# Designing a Nanobody Against an Anti-Sigma Factor Antagonist

A single phenylalanine, exposed on a loop, marks one edge of the site studied here. The rest of the site is helical, with greasy residues in the middle and charged ones along one flank. The target is an anti-sigma factor antagonist from Rhodospirillales, and the binder is a nanobody, a single antibody domain that makes contact through three loops, CDR1, CDR2 and CDR3. Nothing was tested at the bench: the structures and every effect on binding are computed predictions.

Target sequence: MDFKTTNTGDATEVGMTGRLEFTDHDRLRDIVELLETPGMRRFIIEMSGLEFIDSAGLGMLLILQEEAETRNIKMIVRCPPGDVRRSIDLARLGEILTLEA

Starting nanobody sequence: EVQLVESGGGLVQAGDSLRLSCTASGRTGPALIGAWFRQAPGKEREFVSVIDLIIGGTDYADSVRGRFSISADSAKNTVYLQMNSLKPEDTAVYYCAVEKLVFDRGSRDLYIEYHWGQGTQVTVSS

The two are predicted to dock like this:
Amino acid sequence: MDFKTTNTGDATEVGMTGRLEFTDHDRLRDIVELLETPGMRRFIIEMSGLEFIDSAGLGMLLILQEEAETRNIKMIVRCPPGDVRRSIDLARLGEILTLEA
Amino acid sequence: EVQLVESGGGLVQAGDSLRLSCTASGRTGPALIGAWFRQAPGKEREFVSVIDLIIGGTDYADSVRGRFSISADSAKNTVYLQMNSLKPEDTAVYYCAVEKLVFDRGSRDLYIEYHWGQGTQVTVSS
């Protein structure tokens, strides 16, 4: 998994590409460090470029959600229809995450 | 620290049912996999059943397929094994295992922890 960061005002957007699996744990560390940015109020995970996610990857989204909540940052997950969105729906993560198309 | 507590074992007759429970203490990181293994006297530990705790997929050893059912209740941090139509060959110590995703905020490391229960005895008499 690779990612690109875009900062706009009080929001940070992380655009993900490739595959999100347990082997991406170092990339997760880098993404969590972004939550230390002063003044951030919104954290957007853009998943339109992601081709694959497994159960460990879904668990990583849950970790990001908890880390954002601890810092009073609103996390938003943008995920269009497709295989990745289907996996999120099977895990019923819309009950925990804020999902947008 | 995560601890797994198994319960529900006992002595039953062939054809009876038992339900095993495995409860994780603590509210740390997502659990990814729940599984049951068993070990009969003089034999190696063998796989019984597995559940993907995120997506919900299940699988079973051929020897128990159709008789055993694995499930989970995430609100209670509990994995279950429903054992129906028990046979003397099912006699074993049953072990719960959980694969858990752990994020250490201090080191910012992400790793997988593997936890095992202490085991619960199931004895099926003819």

Residues are numbered sequentially along each chain. The loop phenylalanine is the target's F22. In the starting model, the binder's L101, L110 and I112, all in CDR3, packed against it. P30 and L32 of CDR1 and I54 and I55 of CDR2 covered nonpolar parts of the helices, while D52 of CDR2 hydrogen-bonded to the target's S55. On the charged flank, the binder's R105 paired with E66 and E67, R108 with E33 and E36, and D109 with R29.

Each step below introduces one or two mutations into the reference, the best design so far. A design predicted to bind better becomes the new reference; otherwise the reference stands.

## Step 1: P30V and I112K

P30, in CDR1, lay against the target's G59, L62 and I63. I112, near the end of CDR3, packed on F22. The first mutation exchanged one nonpolar side chain for another, and the second put a positive charge beside the phenylalanine.

It was P30V with I112K that was being evaluated, and the resulting nanobody was predicted to be a tighter binder of the target than the reference. It became the new reference. V30 kept L62 and I63 but gave up G59, and K112 still packed on F22, perhaps through the nonpolar part of its long chain. The two mutations were made together, so their shares cannot be separated.

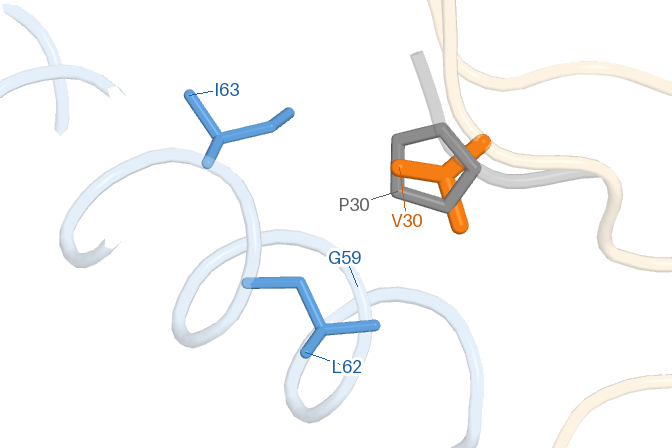
Close-up of P30V, with the old side chain in gray, the new one in orange and the target's G59, L62 and I63 in blue. These views use one predicted model apiece and draw its polar contacts as dashes; a bond that most other predictions lack is treated as absent in the text.

## Step 2: I54R and L110Y

I54, in CDR2, packed on the target's S55 and L58. L110, in CDR3, sat among F22, H25, L28 and M60. The mutations brought a charge to the first position and a larger, aromatic side chain to the second.

Within the binder, the paired I54R and L110Y change was predicted to decrease affinity for the target by a large margin, and the reference stood. R54 still reached S55 and L58, but Y110 lost F22 and M60 while gaining I63. A likely reason is that a charged arginine is a poor partner for nonpolar L58, though the loss at position 110 may matter as much.

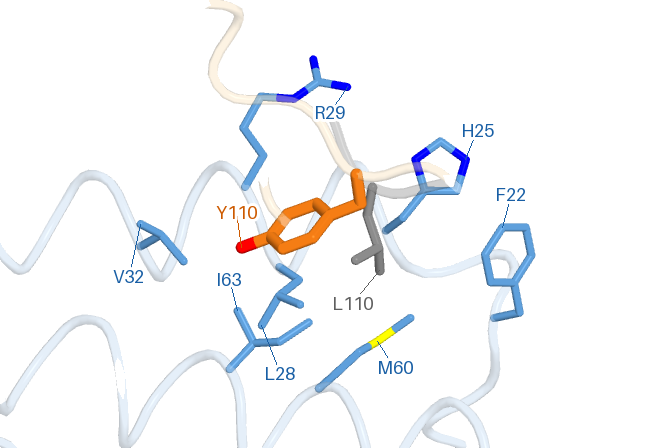
Close-up of L110Y beside the target's F22, H25, L28, R29, V32, M60 and I63.

## Step 3: R108Q and K112G

R108 made salt bridges with the target's E33 and E36, packed on R29 and E33, and hydrogen-bonded to R29 through its own backbone. It also lay close to R71, a like charge. K112 packed on F22. One mutation removed a charge, the other a whole side chain.

According to the structural model, R108Q with K112G strongly decreased binding to the target, so neither was kept. Q108 made only marginal contact with its surroundings, as did G112 with F22, and L110 lost its own packing on F22. Glutamine is neutral and cannot form a salt bridge with the glutamates, which probably accounts for part of the fall.

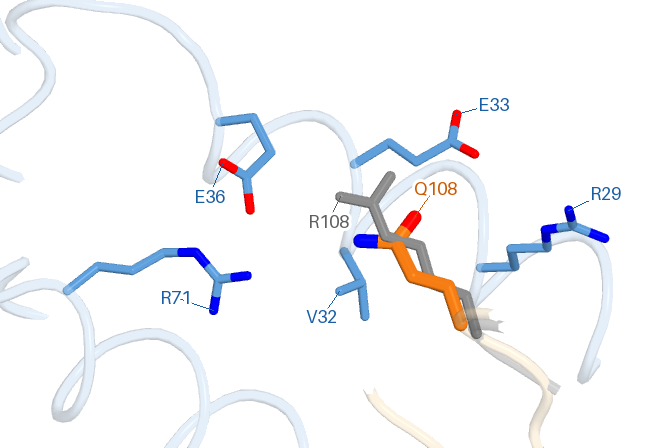
Close-up of R108Q beside the target's R29, V32, E33, E36 and R71.

## Step 4: F103W and Y111R

F103, in CDR3, packed on the target's V32, I63 and E67. Its neighbor in the loop, Y111, made only slight contact with F22. Here a larger aromatic replaced the first, and a charged side chain replaced the second.

It was F103W and Y111R whose consequences for binding were examined here: predicted binding held about level, and the reference was left unchanged. W103 kept all three contacts and added R29, while R111 touched F22 as lightly as the tyrosine had. The extra tryptophan contact brought no visible gain, and the contacts do not say why.

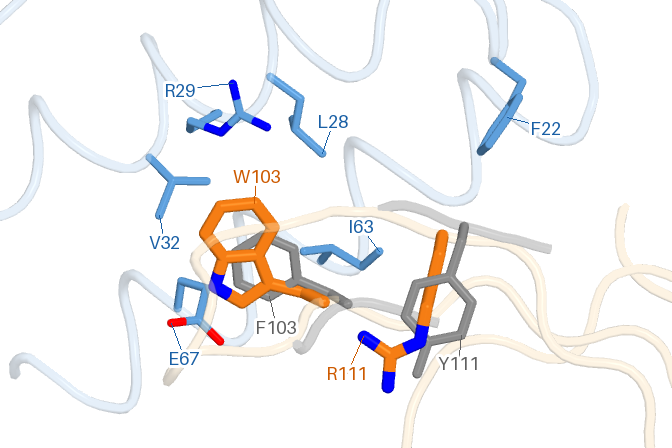
Close-up of F103W and Y111R beside the target's F22, L28, R29, V32, I63 and E67.

## Step 5: L32A and D109G

L32, in CDR1, packed on the target's A56. D109, in CDR3, formed a salt bridge with R29. Both mutations cut the side chain back, one to a methyl group and the other to nothing.

Think of L32A with D109G as a severe predicted downgrade to binding; the reference carried on without them. A32 had no lasting contact with the target, and G109 no longer paired with R29. L101 also lost its packing on G59 and I63. The likely cause is the combined loss of a nonpolar contact and a charge pair, in unknown proportion.

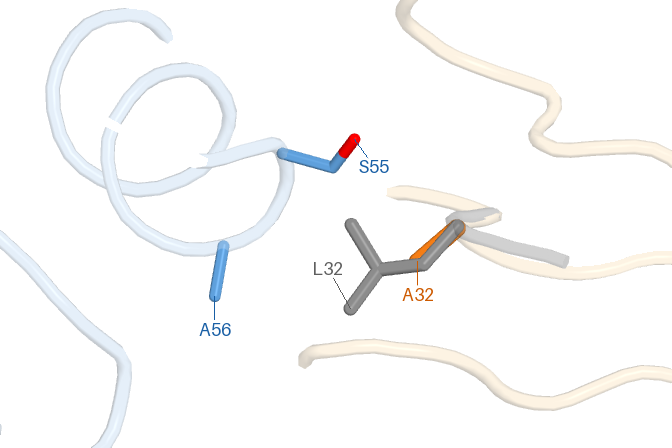
Close-up of L32A beside the target's S55 and A56.

## Step 6: D52K and R108H

D52, in CDR2, hydrogen-bonded to the target's S55. R108 held the salt bridges to E33 and E36 described earlier. The mutations reversed the charge at the first position and put a smaller, aromatic side chain at the second.

It was D52K with R108H that was being evaluated, and the resulting nanobody was predicted to be a looser binder of the target than the reference, which remained in place. K52 made no stable contact, and H108 packed on R29 and V32 without pairing with either glutamate. Losing polar and ionic partners at both positions is a plausible explanation.

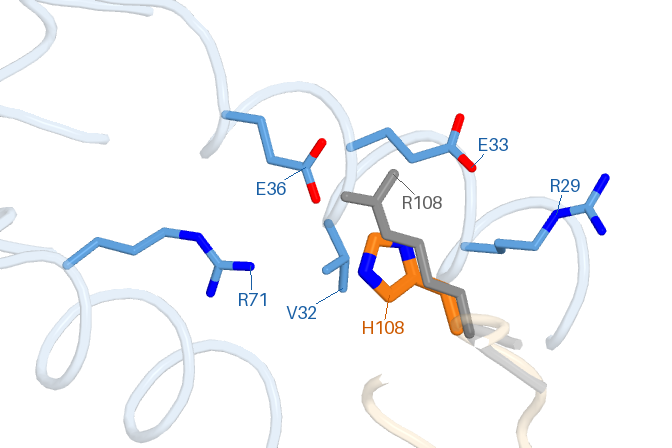
Close-up of R108H beside the target's R29, V32, E33, E36 and R71.

## Step 7: D52G and L101V

D52 again supplied the hydrogen bond to S55. L101, in CDR3, packed on the target's F22, A56, G59 and I63. Glycine removed the first side chain, and valine shortened the second.

Within the binder, the D52G and L101V change was predicted to decrease affinity for the target greatly, and both were dropped. G52 left S55 without its partner. V101 kept only F22, probably because the shorter side chain could not reach the rest.

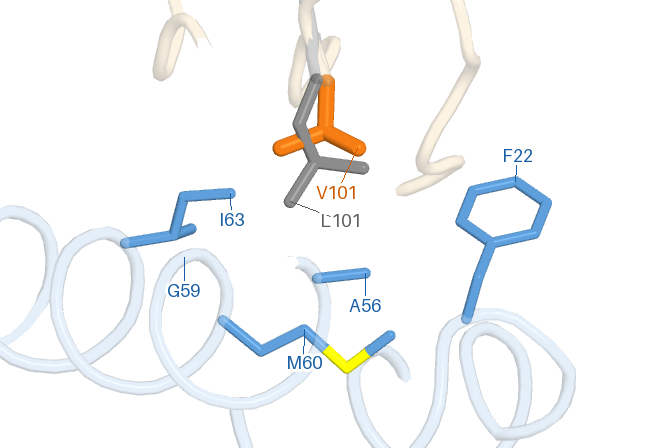
Close-up of L101V beside the target's F22, A56, G59, M60 and I63.

## Step 8: I55S

I55, in CDR2, packed on the target's L58 and L90. This single mutation replaced it with a small polar side chain.

According to the structural model, I55S decreased binding to the target, and the isoleucine was retained. S55 of the binder held neither leucine. Because nothing else was mutated, the predicted loss belongs to this position, and it suits the simple view that two leucines favor a nonpolar partner.

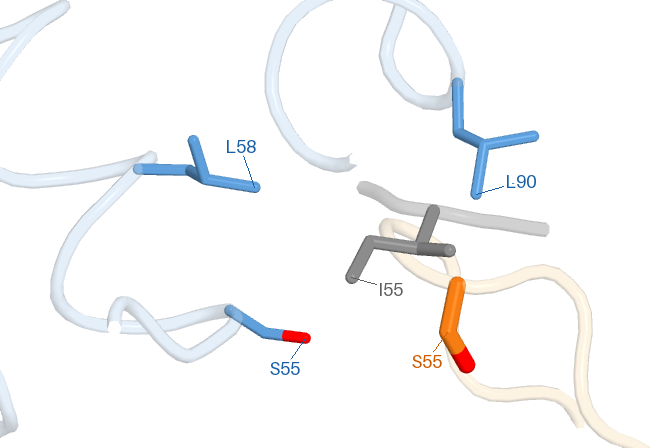
Close-up of I55S in the binder beside the target's S55, L58 and L90.

## Step 9: V30S and D52E

V30 packed on the target's L62 and I63, and D52 hydrogen-bonded to S55. Serine made the first position polar, while glutamate kept the charge of the second on a longer side chain.

It was V30S and D52E whose consequences for binding were examined here: predicted binding worsened sharply, and the reference was not altered. S30 only grazed G59 and I63, and E52 only grazed S55. Serine offers little nonpolar surface to L62 and I63, and the extra length of glutamate seems not to have suited the hydrogen bond.

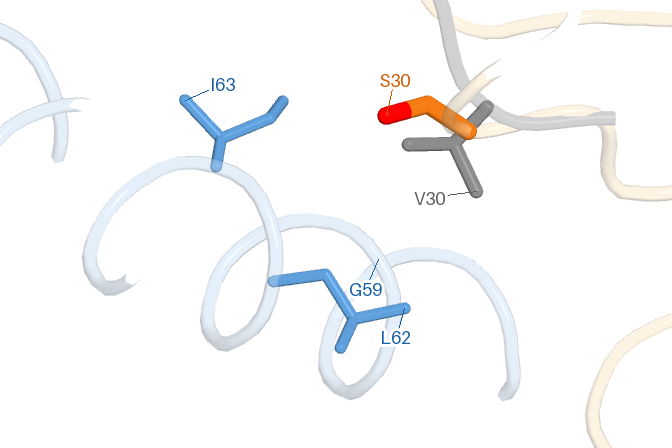
Close-up of V30S beside the target's G59, L62 and I63.

## Step 10: F103Y

F103 packed on the target's V32, I63 and E67. The mutation kept the aromatic ring and added a hydroxyl group.

Think of F103Y as a predicted upgrade to binding; Y103 was carried forward in a new reference. It packed on the same three residues. Nearby, L101 exchanged A56 for M60, L110 gained I63, and R108 lost its packing on R29 and its backbone hydrogen bond there. These mixed changes do not explain the improvement, though the mutation was made alone and so can be credited with it.

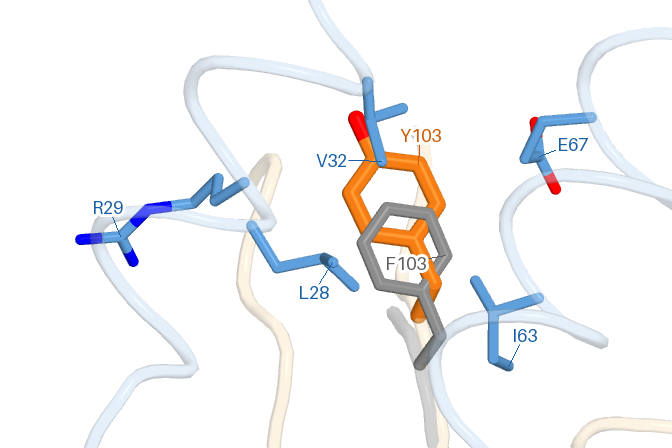
Close-up of F103Y beside the target's L28, R29, V32, I63 and E67.

## Step 11: D52L and Y111G

D52 still hydrogen-bonded to the target's S55, and Y111 still only brushed F22. Leucine made the first position nonpolar, and glycine emptied the second.

It was D52L with Y111G that was being evaluated, and the resulting nanobody was predicted to be a much looser binder of the target than the reference, which was kept. L52 made no stable contact, and G111 touched F22 as faintly as before. I54 also lost S55, and I55 lost L58. Leucine's side chain cannot form a hydrogen bond, a likely part of the cause, but any effect of glycine on the loop remains unresolved.

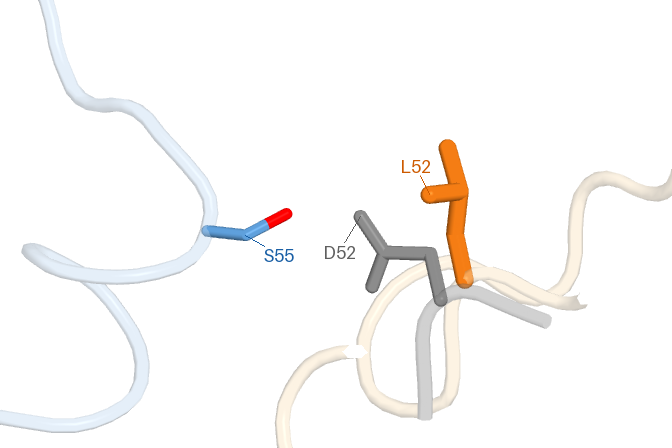
Close-up of D52L in the binder beside the target's S55.

## Step 12: L101M

In the current reference, L101 packed on the target's F22, G59, M60 and I63. Methionine is also nonpolar, but longer and more flexible.

Within the binder, the L101M change was predicted to decrease affinity for the target, so leucine stayed. M101 gained A56 but lost I63, and V30 lost L62. R108 gained contacts with R29, E33 and E36, which evidently did not compensate. The flexible side chain may simply fit less well here than leucine.

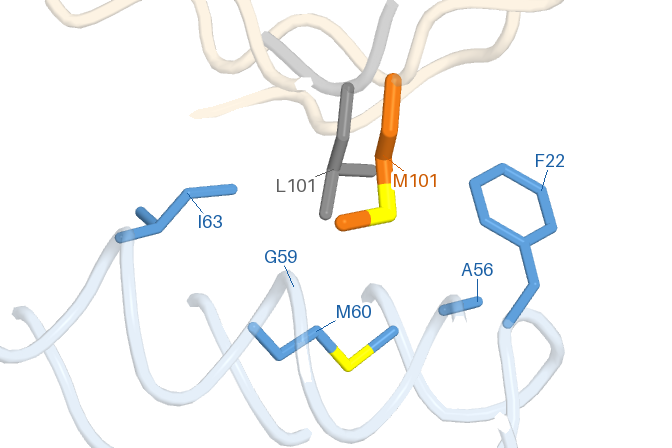
Close-up of L101M beside the target's F22, A56, G59, M60 and I63.

## Step 13: I54F and I55L

I54 packed on the target's S55 and L58, and its neighbor I55 on L58 and L90. Phenylalanine enlarged the first side chain, while leucine rearranged the second without changing its size.

According to the structural model, I54F with I55L left binding to the target about unaffected, and the reference was not replaced. F54 spread onto G59, L62, A91 and L93 as well as its old partners. L55 kept L58 but exchanged L90 for S87. Gains at one position may have been offset by losses elsewhere.

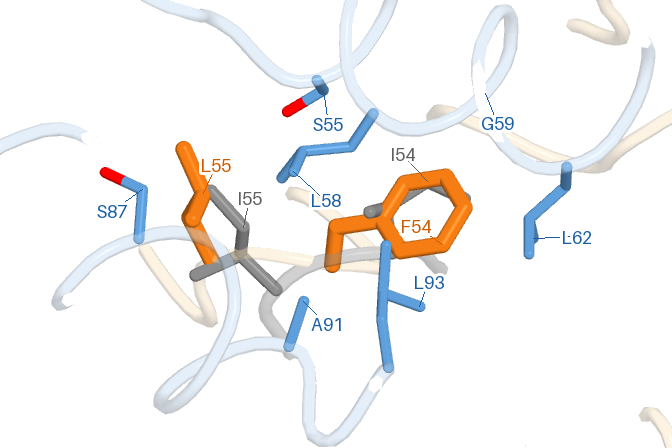
Close-up of I54F and I55L beside the target's S55, L58, G59, L62, S87, A91 and L93.

## Step 14: I55L and K112Y

I55 packed on the target's L58 and L90, and K112 on F22. Leucine was tried again at position 55, now beside the original I54, while an aromatic side chain replaced the lysine.

It was I55L and K112Y whose consequences for binding were examined here: predicted binding improved, and both mutations entered the new reference. L55 held L58 and L90 and added S55. The side chain of Y112 packed on F22 and H25 and hydrogen-bonded to the backbone of F22. Tyrosine can offer both an aromatic face and a polar group, which may have helped, but the pair was not separated.

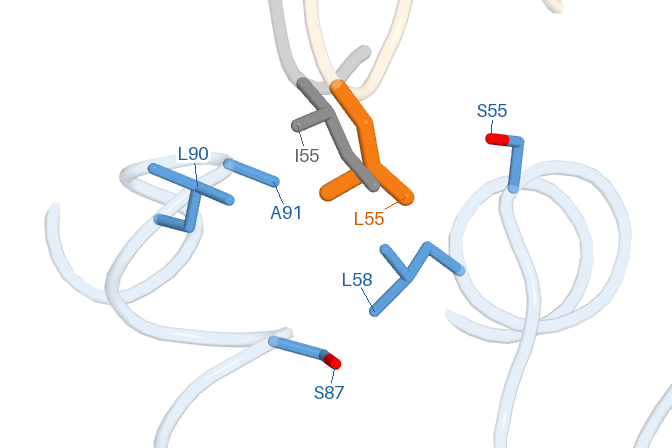
Close-up of I55L in the binder beside the target's S55, L58, S87, L90 and A91.

## Step 15: I54V and Y112R

I54 packed on the target's S55 and L58. Y112 had its packing on F22 and H25 and its hydrogen bond to the backbone of F22. Valine trimmed the first side chain slightly, and arginine replaced the aromatic with a charge.

Think of I54V with Y112R as a predicted downgrade to binding; neither was adopted. V54 kept both of its contacts, but R112 kept only the packing on F22. The lost contacts at position 112 are the more visible cause, although a contribution from valine cannot be excluded.

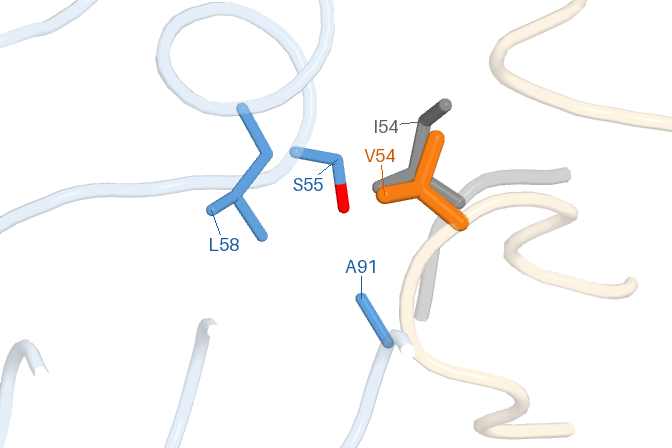
Close-up of I54V beside the target's S55, L58 and A91.

## Step 16: L55W and R108S

L55 packed on the target's S55, L58 and L90. R108 formed a salt bridge with E33 and a backbone hydrogen bond to R29. Tryptophan greatly enlarged the first side chain, and serine removed the charge from the second.

It was L55W with R108S that was being evaluated, and the resulting nanobody was predicted to be a far looser binder of the target than the reference, which stood. W55 kept L58 and touched S87 but lost S55 and L90. S108 packed on R29 without the salt bridge. Excess bulk at one position and a missing charge at the other probably both contributed.

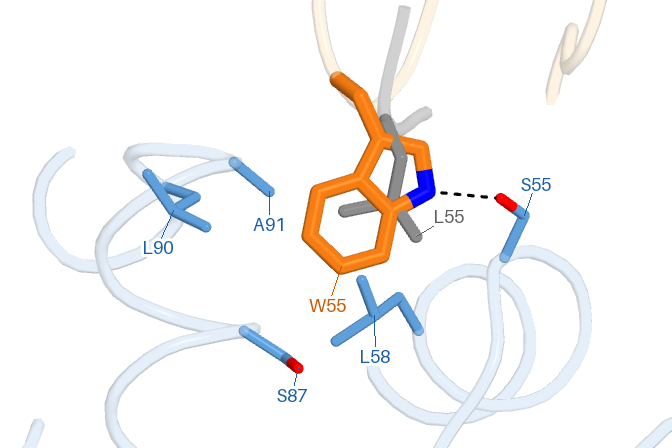
Close-up of L55W in the binder beside the target's S55, L58, S87, L90 and A91.

## The Final Design

The best design was the reference set in Step 14. It differs from the start by P30V, I55L, F103Y and I112Y, and its predicted binding is far better than that of the starting nanobody.

Final nanobody sequence: EVQLVESGGGLVQAGDSLRLSCTASGRTGVALIGAWFRQAPGKEREFVSVIDLILGGTDYADSVRGRFSISADSAKNTVYLQMNSLKPEDTAVYYCAVEKLVYDRGSRDLYYEYHWGQGTQVTVSS

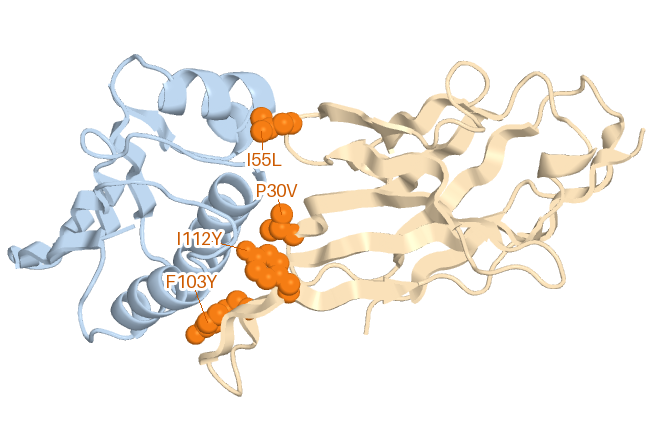
The whole final complex, with the target in pale blue, the binder in pale orange and the side chains that differ from the start as orange spheres.

## What This Target Wants From a Binder

The predictions favor a nonpolar core ringed by a few specific polar contacts. Over the helices, they favor leucine at position 101, where methionine alone was worse, and a nonpolar side chain at 55, where serine alone was worse. Leucine at 55 appeared in the best design, but tryptophan there accompanied a large loss. Valine at 30, leucine at 32 and 110, and isoleucine at 54 also look suitable, though their alternatives were tested only in pairs.

At 103, an aromatic side chain is favored, tyrosine most clearly. Against F22, tyrosine at 112 looks best; lysine was tolerated, while glycine and arginine came with losses, always beside another mutation.

Among the polar positions, aspartate at 52 is best left alone: lysine, glycine, glutamate and leucine all accompanied worse predictions, though never by themselves. The same caution applies to arginine at 108, facing the target's E33, where glutamine, histidine and serine all fared worse in pairs. Aspartate at 109, facing R29, was tested once, again in a pair. R105, facing E66 and E67, was never mutated, so its value is inferred from its contacts alone.

What to avoid, then, is polarity over the leucines, lost charge opposite the glutamates and R29, and the assumption that more contacts mean tighter binding. Larger side chains at 54 and 103 gained contacts without any predicted benefit.